Designing a minibinder against Hbs

The bacterial nucleoid protein Hbs poses a problem of mixed chemistry: a binder has to cover a hydrophobic surface of leucines and phenylalanines while accommodating the charged residues around it. The starting design is a helical protein of 77 residues. All structures here are computed, and each effect reflects how a model rates the interface, with nothing measured.

Target: MNKTELIDHIAQQADISKAAAGRALDAVIGGVKGTLKKGGSVTLVGFGTFAVGKRTARTGRNPRTGAAIKIKAAKVPKFRPGKALKDALN

Starting design: SNEELYYELLFMYAMVEDYGDNKKARKLLSSMEKILDNFKENGEVSPKALKKFLDDMNELLEIMLEIMEEEEEEEEQ

This is the structural model for those sequences.
Amino acid sequence: MNKTELIDHIAQQADISKAAAGRALDAVIGGVKGTLKKGGSVTLVGFGTFAVGKRTARTGRNPRTGAAIKIKAAKVPKFRPGKALKDALN
Amino acid sequence: SNEELYYELLFMYAMVEDYGDNKKARKLLSSMEKILDNFKENGEVSPKALKKFLDDMNELLEIMLEIMEEEEEEEEQ
Repeated sequence: MNKTELIDHIAQQADISKAAAGRALDAVIGGVKGTLKKGGSVTLVGFGTFAVGKRTARTGRNPRTGAAIKIKAAKVPKFRPGKALKDALN
Repeated sequence: SNEELYYELLFMYAMVEDYGDNKKARKLLSSMEKILDNFKENGEVSPKALKKFLDDMNELLEIMLEIMEEEEEEEEQ
């Protein structure tokens, strides 16, 4: 199981070559990954949303010393399913 | 349709499949692959299996972003 099966499907549905479908898929994947890396979101209507939330920075304590330490903010990526996927979850 | 749903899951898998060298990611990918294989074989996916697939996907997205951020830091050094 791999991208080849998806590429074949795209080529058939869009009536384009497998090579063109492969390039389109790679571009979409790269675009989503790049957007998430920058903290943005990508909404694919009818499918869902790739987004990035935040874990907020806060002050904690070093358990050995009791000294205050900073807990770093972090990006938390998440896929939020659209209607079709939500309906399948019921 | 179930066919459309299958290719939607396959797309999510395609986005993260390259991270199999990461030990934690490999376990998640294997779980997702099993769900996809069963879906293809049976023509359907249970709501429970779909929820697990989406949970695995979200965890893989975190691993993916950590790897990409680590690679960016190395380039800046």

1. E8Q/M12L. Binder Glu8 rests on target Phe47, and Met12 on target Phe47, Phe79 and Leu85. Predicted binding improves over the starting design, making this mutant the current lead. Gln8 keeps its contact, while Leu12 trades Leu85 for target Phe50. Branched leucine may fit the aromatic cluster better, and glutamine removes a charge beside it.

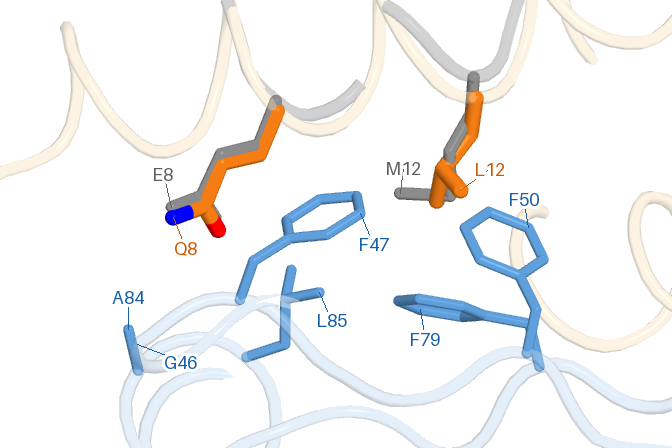
M12L and E8Q near target Phe47, Phe50 and Phe79, with old side chains gray, new ones orange and target residues blue. In every panel, a dashed line is a polar contact in that particular model; the text follows the consensus of the predictions, so the two can differ.

2. E4T/A14V/K51R. Binder Glu4 has no steady contact, Ala14 grazes target Leu6 and Ile29, and Lys51 grazes target Leu89. The mutant is predicted to bind better and becomes the current lead. Val14 packs against target Asn2, Lys3 and Leu6, while Thr4 stays free. Arg51 and Gln8 hydrogen-bond to the target backbone at Leu89 and Gly46, respectively. Valine plausibly fills spare room, though its contribution is not isolated.

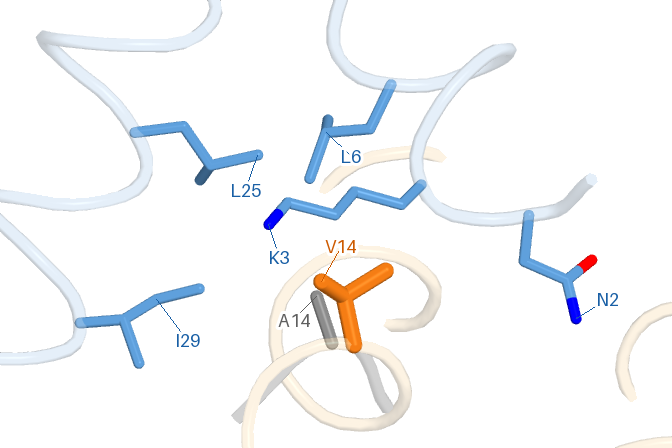
A14V beside target Asn2, Lys3 and Leu6.

3. E17N/Y19R/L65I. Binder Glu17 brushes target Asn2 and Lys3, Tyr19 brushes target Lys33, and Leu65 lies against target Lys37, Lys75 and Pro77. These replacements disfavor binding in the model. Neither new loop residue holds a contact, and Ile65 retains only Pro77. Isoleucine, branching nearer the backbone, may lack the reach to cover the lysines' aliphatic stems.

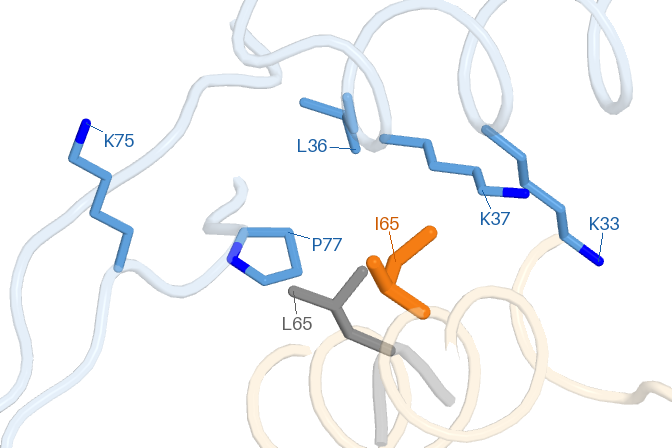
L65I near target Lys37, Lys75 and Pro77.

4. K52R/I63V. Neither binder residue touches the target steadily. The mutant is expected to bind about as tightly as the current lead, which stays. Both new side chains also remain off the interface. Binder Arg51 loses its hydrogen bond, suggesting that this bond matters little.

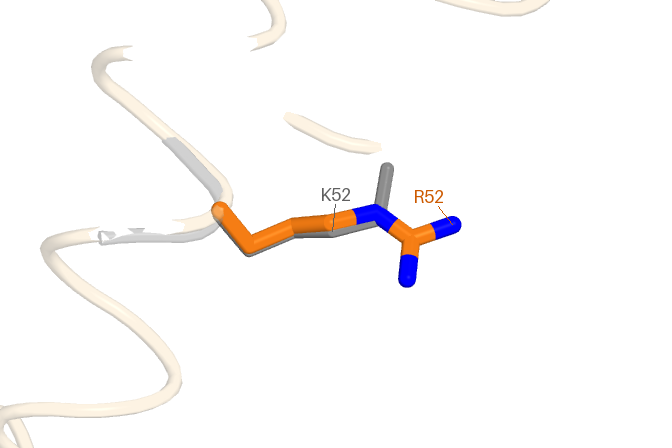
K52R, with no target residue close enough to draw.

5. Y6V/Y7I. Binder Tyr6 packs against and hydrogen-bonds to target Glu5, and Tyr7 leans on target His9. Predicted binding deteriorates relative to the current lead. Ile7 keeps His9, but Val6 touches target Met1 instead of Glu5. Losing the hydroxyl that pairs with the carboxylate is a likely cost.

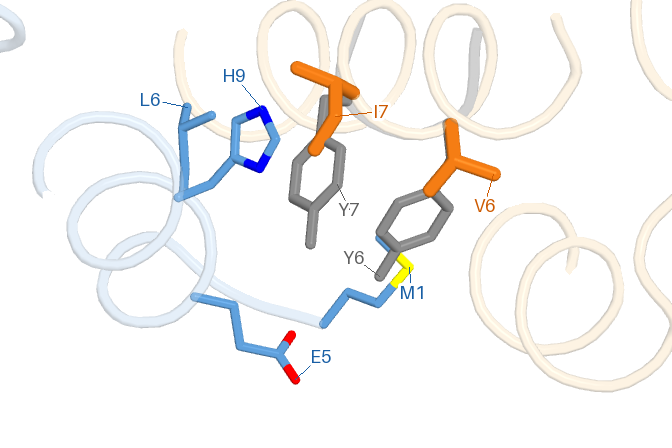
Y6V and Y7I near target Met1, Glu5 and His9.

6. Q8Y/L10D/Y13K. Binder Gln8 meets target Gly46 and Phe47, Leu10 covers target Asn2, Glu5 and Leu6, and Tyr13 touches that same Asn2. The current lead is the better predicted binder. Tyr8 adds target Ala84 and Leu85 but loses the Gly46 hydrogen bond. Asp10 and Lys13 pack only against Asn2. Aspartate gives up hydrophobic cover and sits near target Glu5, which probably repels it.

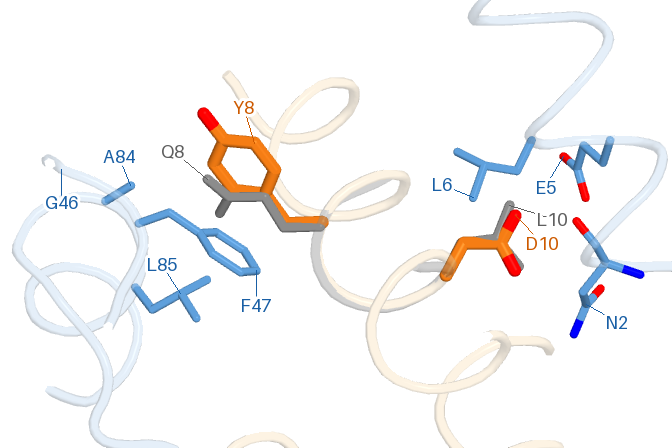
Q8Y and L10D near target Glu5, Leu6, Gly46 and Phe47.

7. L12M/M57V. Binder Leu12 contacts target Phe47, Phe50 and Phe79, while Met57 has no steady partner. The pair disfavors predicted binding. Met12 misses Phe50, and Val57 only skims Phe79. This agrees with the first mutant in suggesting that leucine suits the cluster better.

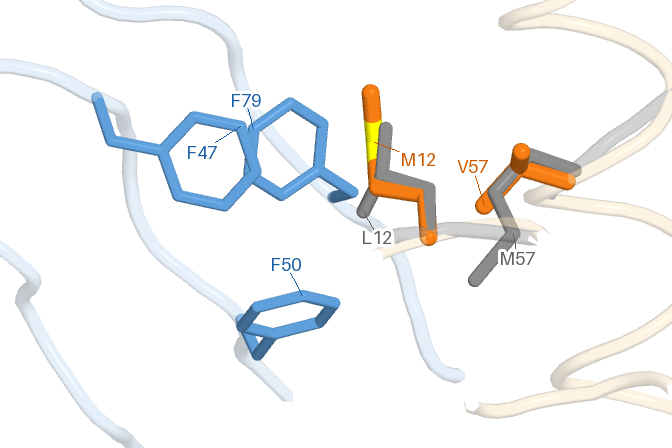
L12M and M57V beside target Phe47, Phe50 and Phe79.

8. Q8M/L9N. Binder Gln8 engages target Gly46 and Phe47, and Leu9 just reaches target Leu85. The modelled complex binds far less tightly than the current lead. No reliable placement emerges, so contacts cannot explain the drop. Methionine lacks glutamine's hydrogen-bonding amide, and asparagine may destabilize the helix.

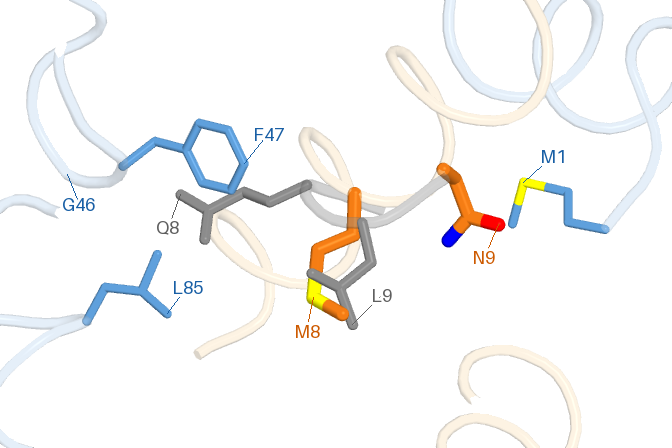
Q8M and L9N near target Gly46, Phe47 and Leu85.

9. L12H/K52R/E72D. Binder Leu12 sits among the target's phenylalanines, Lys52 is free, and Glu72 packs and forms a salt bridge with target Lys37. Predicted binding deteriorates sharply, and the model cannot dock the mutant with confidence. Since K52R was tolerated earlier, polar histidine in a nonpolar pocket is a natural suspect, although E72D may contribute.

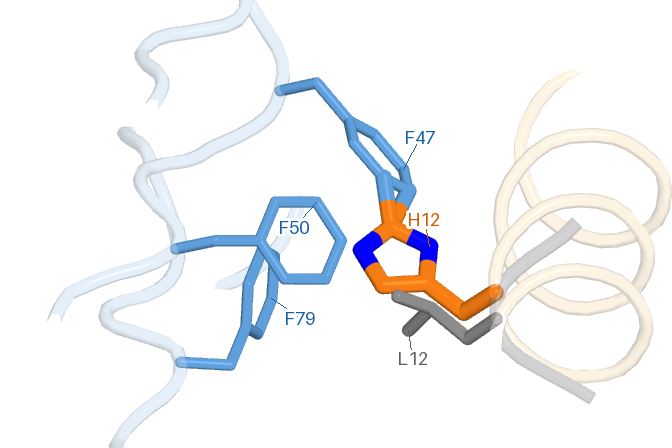
L12H among target Phe47, Phe50 and Phe79.

10. L12F/E72D. Again binder Leu12 starts in the aromatic cluster, and Glu72 against target Lys37. The current lead is by far the better predicted binder. Phe12 touches all three rings and Asp72 keeps the salt bridge, but binder Leu5, Gln8 and Phe11 lose contacts with target Leu85, Gly46 and Phe47, respectively. The bulkier ring may displace its neighbors, though the shorter acid is not ruled out.

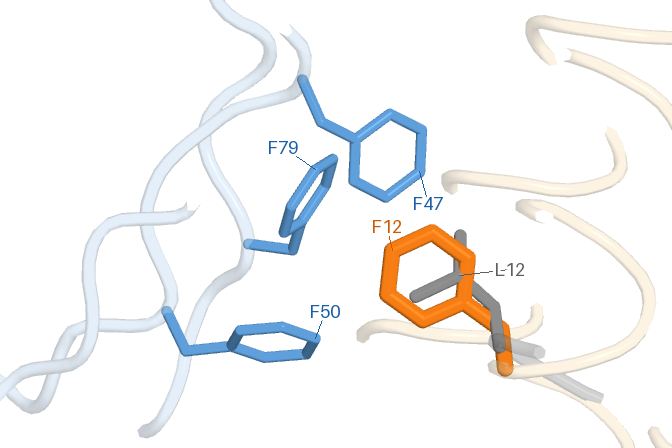
L12F among target Phe47, Phe50 and Phe79.

11. L5I/E33K. Binder Leu5 lies on target Leu85, and Glu33 grazes target Asn2. The replacements favor predicted binding, and the mutant becomes the current lead. Ile5 keeps Leu85, binder Lys33 settles against Asn2, and binder Phe11 gains target Ile29. A snugger first helix could be responsible, but neither replacement can be credited alone.

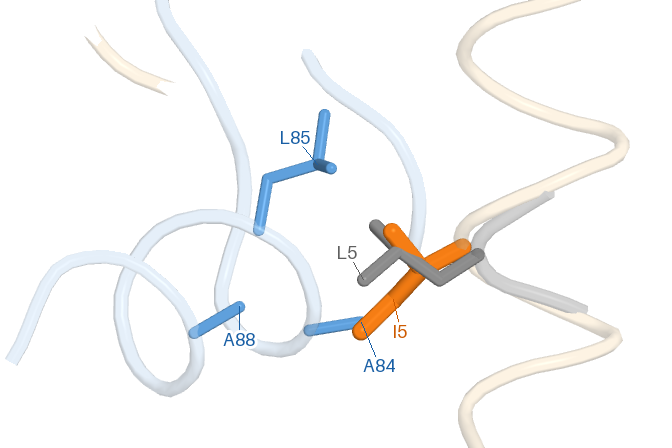
L5I near target Ala84, Leu85 and Ala88.

12. E17S/K48R. Binder Glu17 lightly touches target Asn2 and Lys3, while Lys48 has no stable contact. Computed affinity roughly matches that of the current lead, which is retained. Neither new residue engages the target. Binder Glu72 lets go of target Lys37 without evident cost, so that salt bridge may be dispensable.

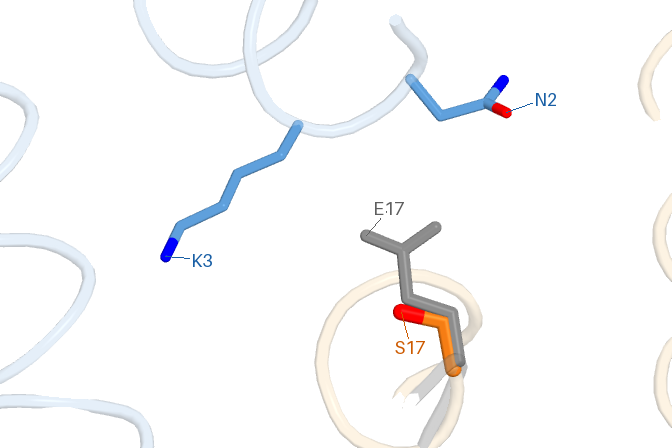
E17S near target Asn2 and Lys3.

13. N2I/E3R/Y19F. Binder Asn2 has no steady partner, Glu3 skims target His9, and Tyr19 skims target Lys33. Predicted binding falls below that of the current lead. The contacts are essentially unchanged and do not explain why.

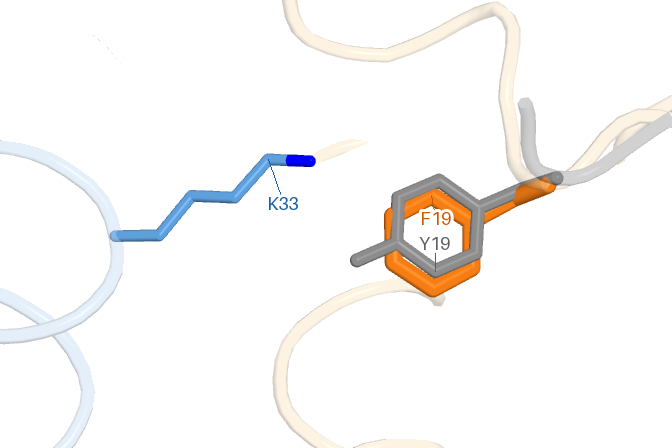
Y19F beside target Lys33.

14. L9N/Y19F/G20E. Binder Leu9 and Tyr19 make glancing contact with target Leu85 and Lys33, respectively, and Gly20 makes none consistently. The current lead is predicted to bind much better, and the mutant finds no dependable placement. Both mutants carrying Asn9 behave this way, hinting at a structural role for this position. Losing the loop's flexible glycine could also hurt.

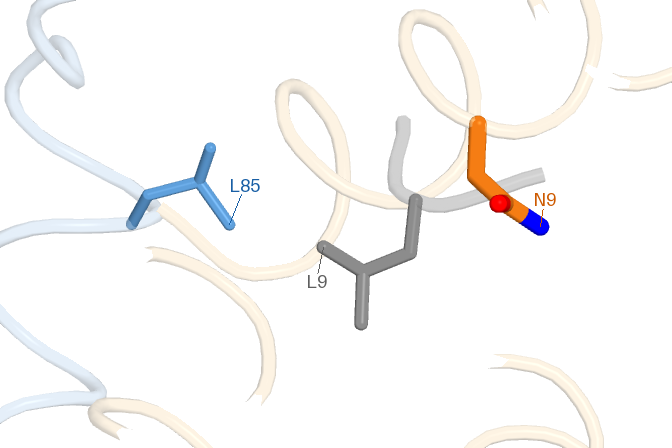
L9N near target Leu85, with the mutant laid onto the earlier design's pose.

15. I5S/V14P/L65I. Binder Ile5 covers target Leu85, Val14 meets target Asn2, Lys3 and Leu6, and Leu65 spans target Lys37, Lys75 and Pro77. The combination strongly disfavors predicted binding. Ser5 only brushes target Ala88, Pro14 keeps just Lys3, and Ile65 swaps both its lysines for target Leu36. Serine sheds hydrophobic surface, and proline probably distorts the helix.

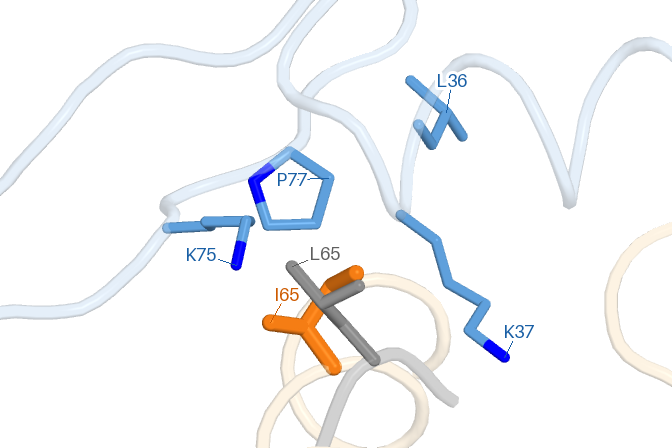
L65I near target Leu36, Lys37, Lys75 and Pro77.

16. L9V/R51K. Binder Leu9 grazes target Leu85, and Arg51 rests on target Leu89. The mutant is expected to bind about as tightly as the current lead, which stays. Val9 still grazes Leu85, binder Ile5 loses it, and Lys51 only skims Leu89. Position 9 seems to accept a smaller nonpolar residue, and arginine at 51 appears optional.

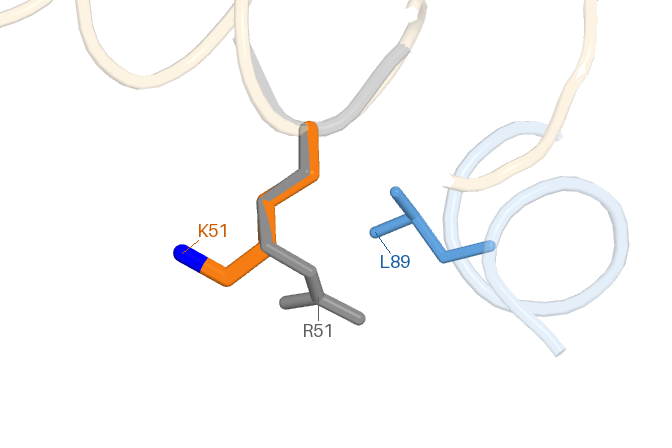
R51K beside target Leu89.

The best design is mutant 11, carrying E4T/L5I/E8Q/M12L/A14V/E33K/K51R, with a confidently modelled interface and far better predicted binding than the start.

Final design: SNETIYYQLLFLYVMVEDYGDNKKARKLLSSMKKILDNFKENGEVSPKALRKFLDDMNELLEIMLEIMEEEEEEEEQ

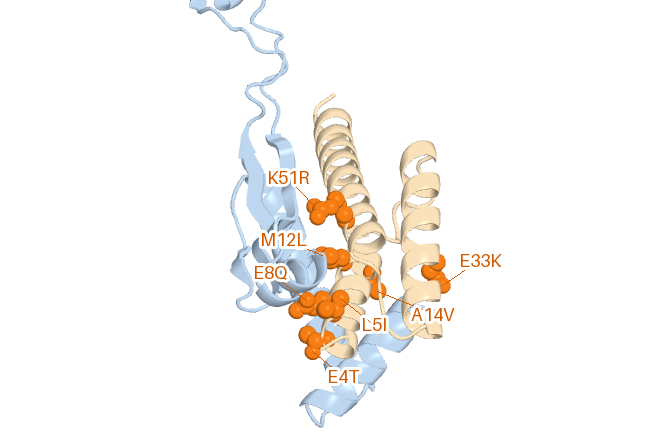
The final complex, with the target pale blue, the binder pale orange and side chains that differ from the start as orange spheres.

For Hbs, the predictions favor a nonpolar face on the binder's first helix: leucine at 12 among target Phe47, Phe50 and Phe79, with Ile5, Leu10 and Val14 nearby. Binder Phe11 and Met15, never varied, cover the patch around target Ile29. On the third helix, binder Leu50, Leu54 and Leu61 line the stretch from target Pro77 to Leu89, and Leu65 reaches the flanking lysines.

At the edges, the favored designs keep hydrogen-bonding side chains, with binder Tyr6 facing target Glu5 and Gln8 facing the target backbone at Gly46. Conservative replacements at binder positions 48, 51, 52 and 63 appear tolerated.

The predictions argue against histidine, phenylalanine or methionine at binder position 12, an acid at 10, serine at 5, asparagine at 9, proline at 14 and isoleucine at 65. Each was tested alongside other replacements, so these cautions remain inferences.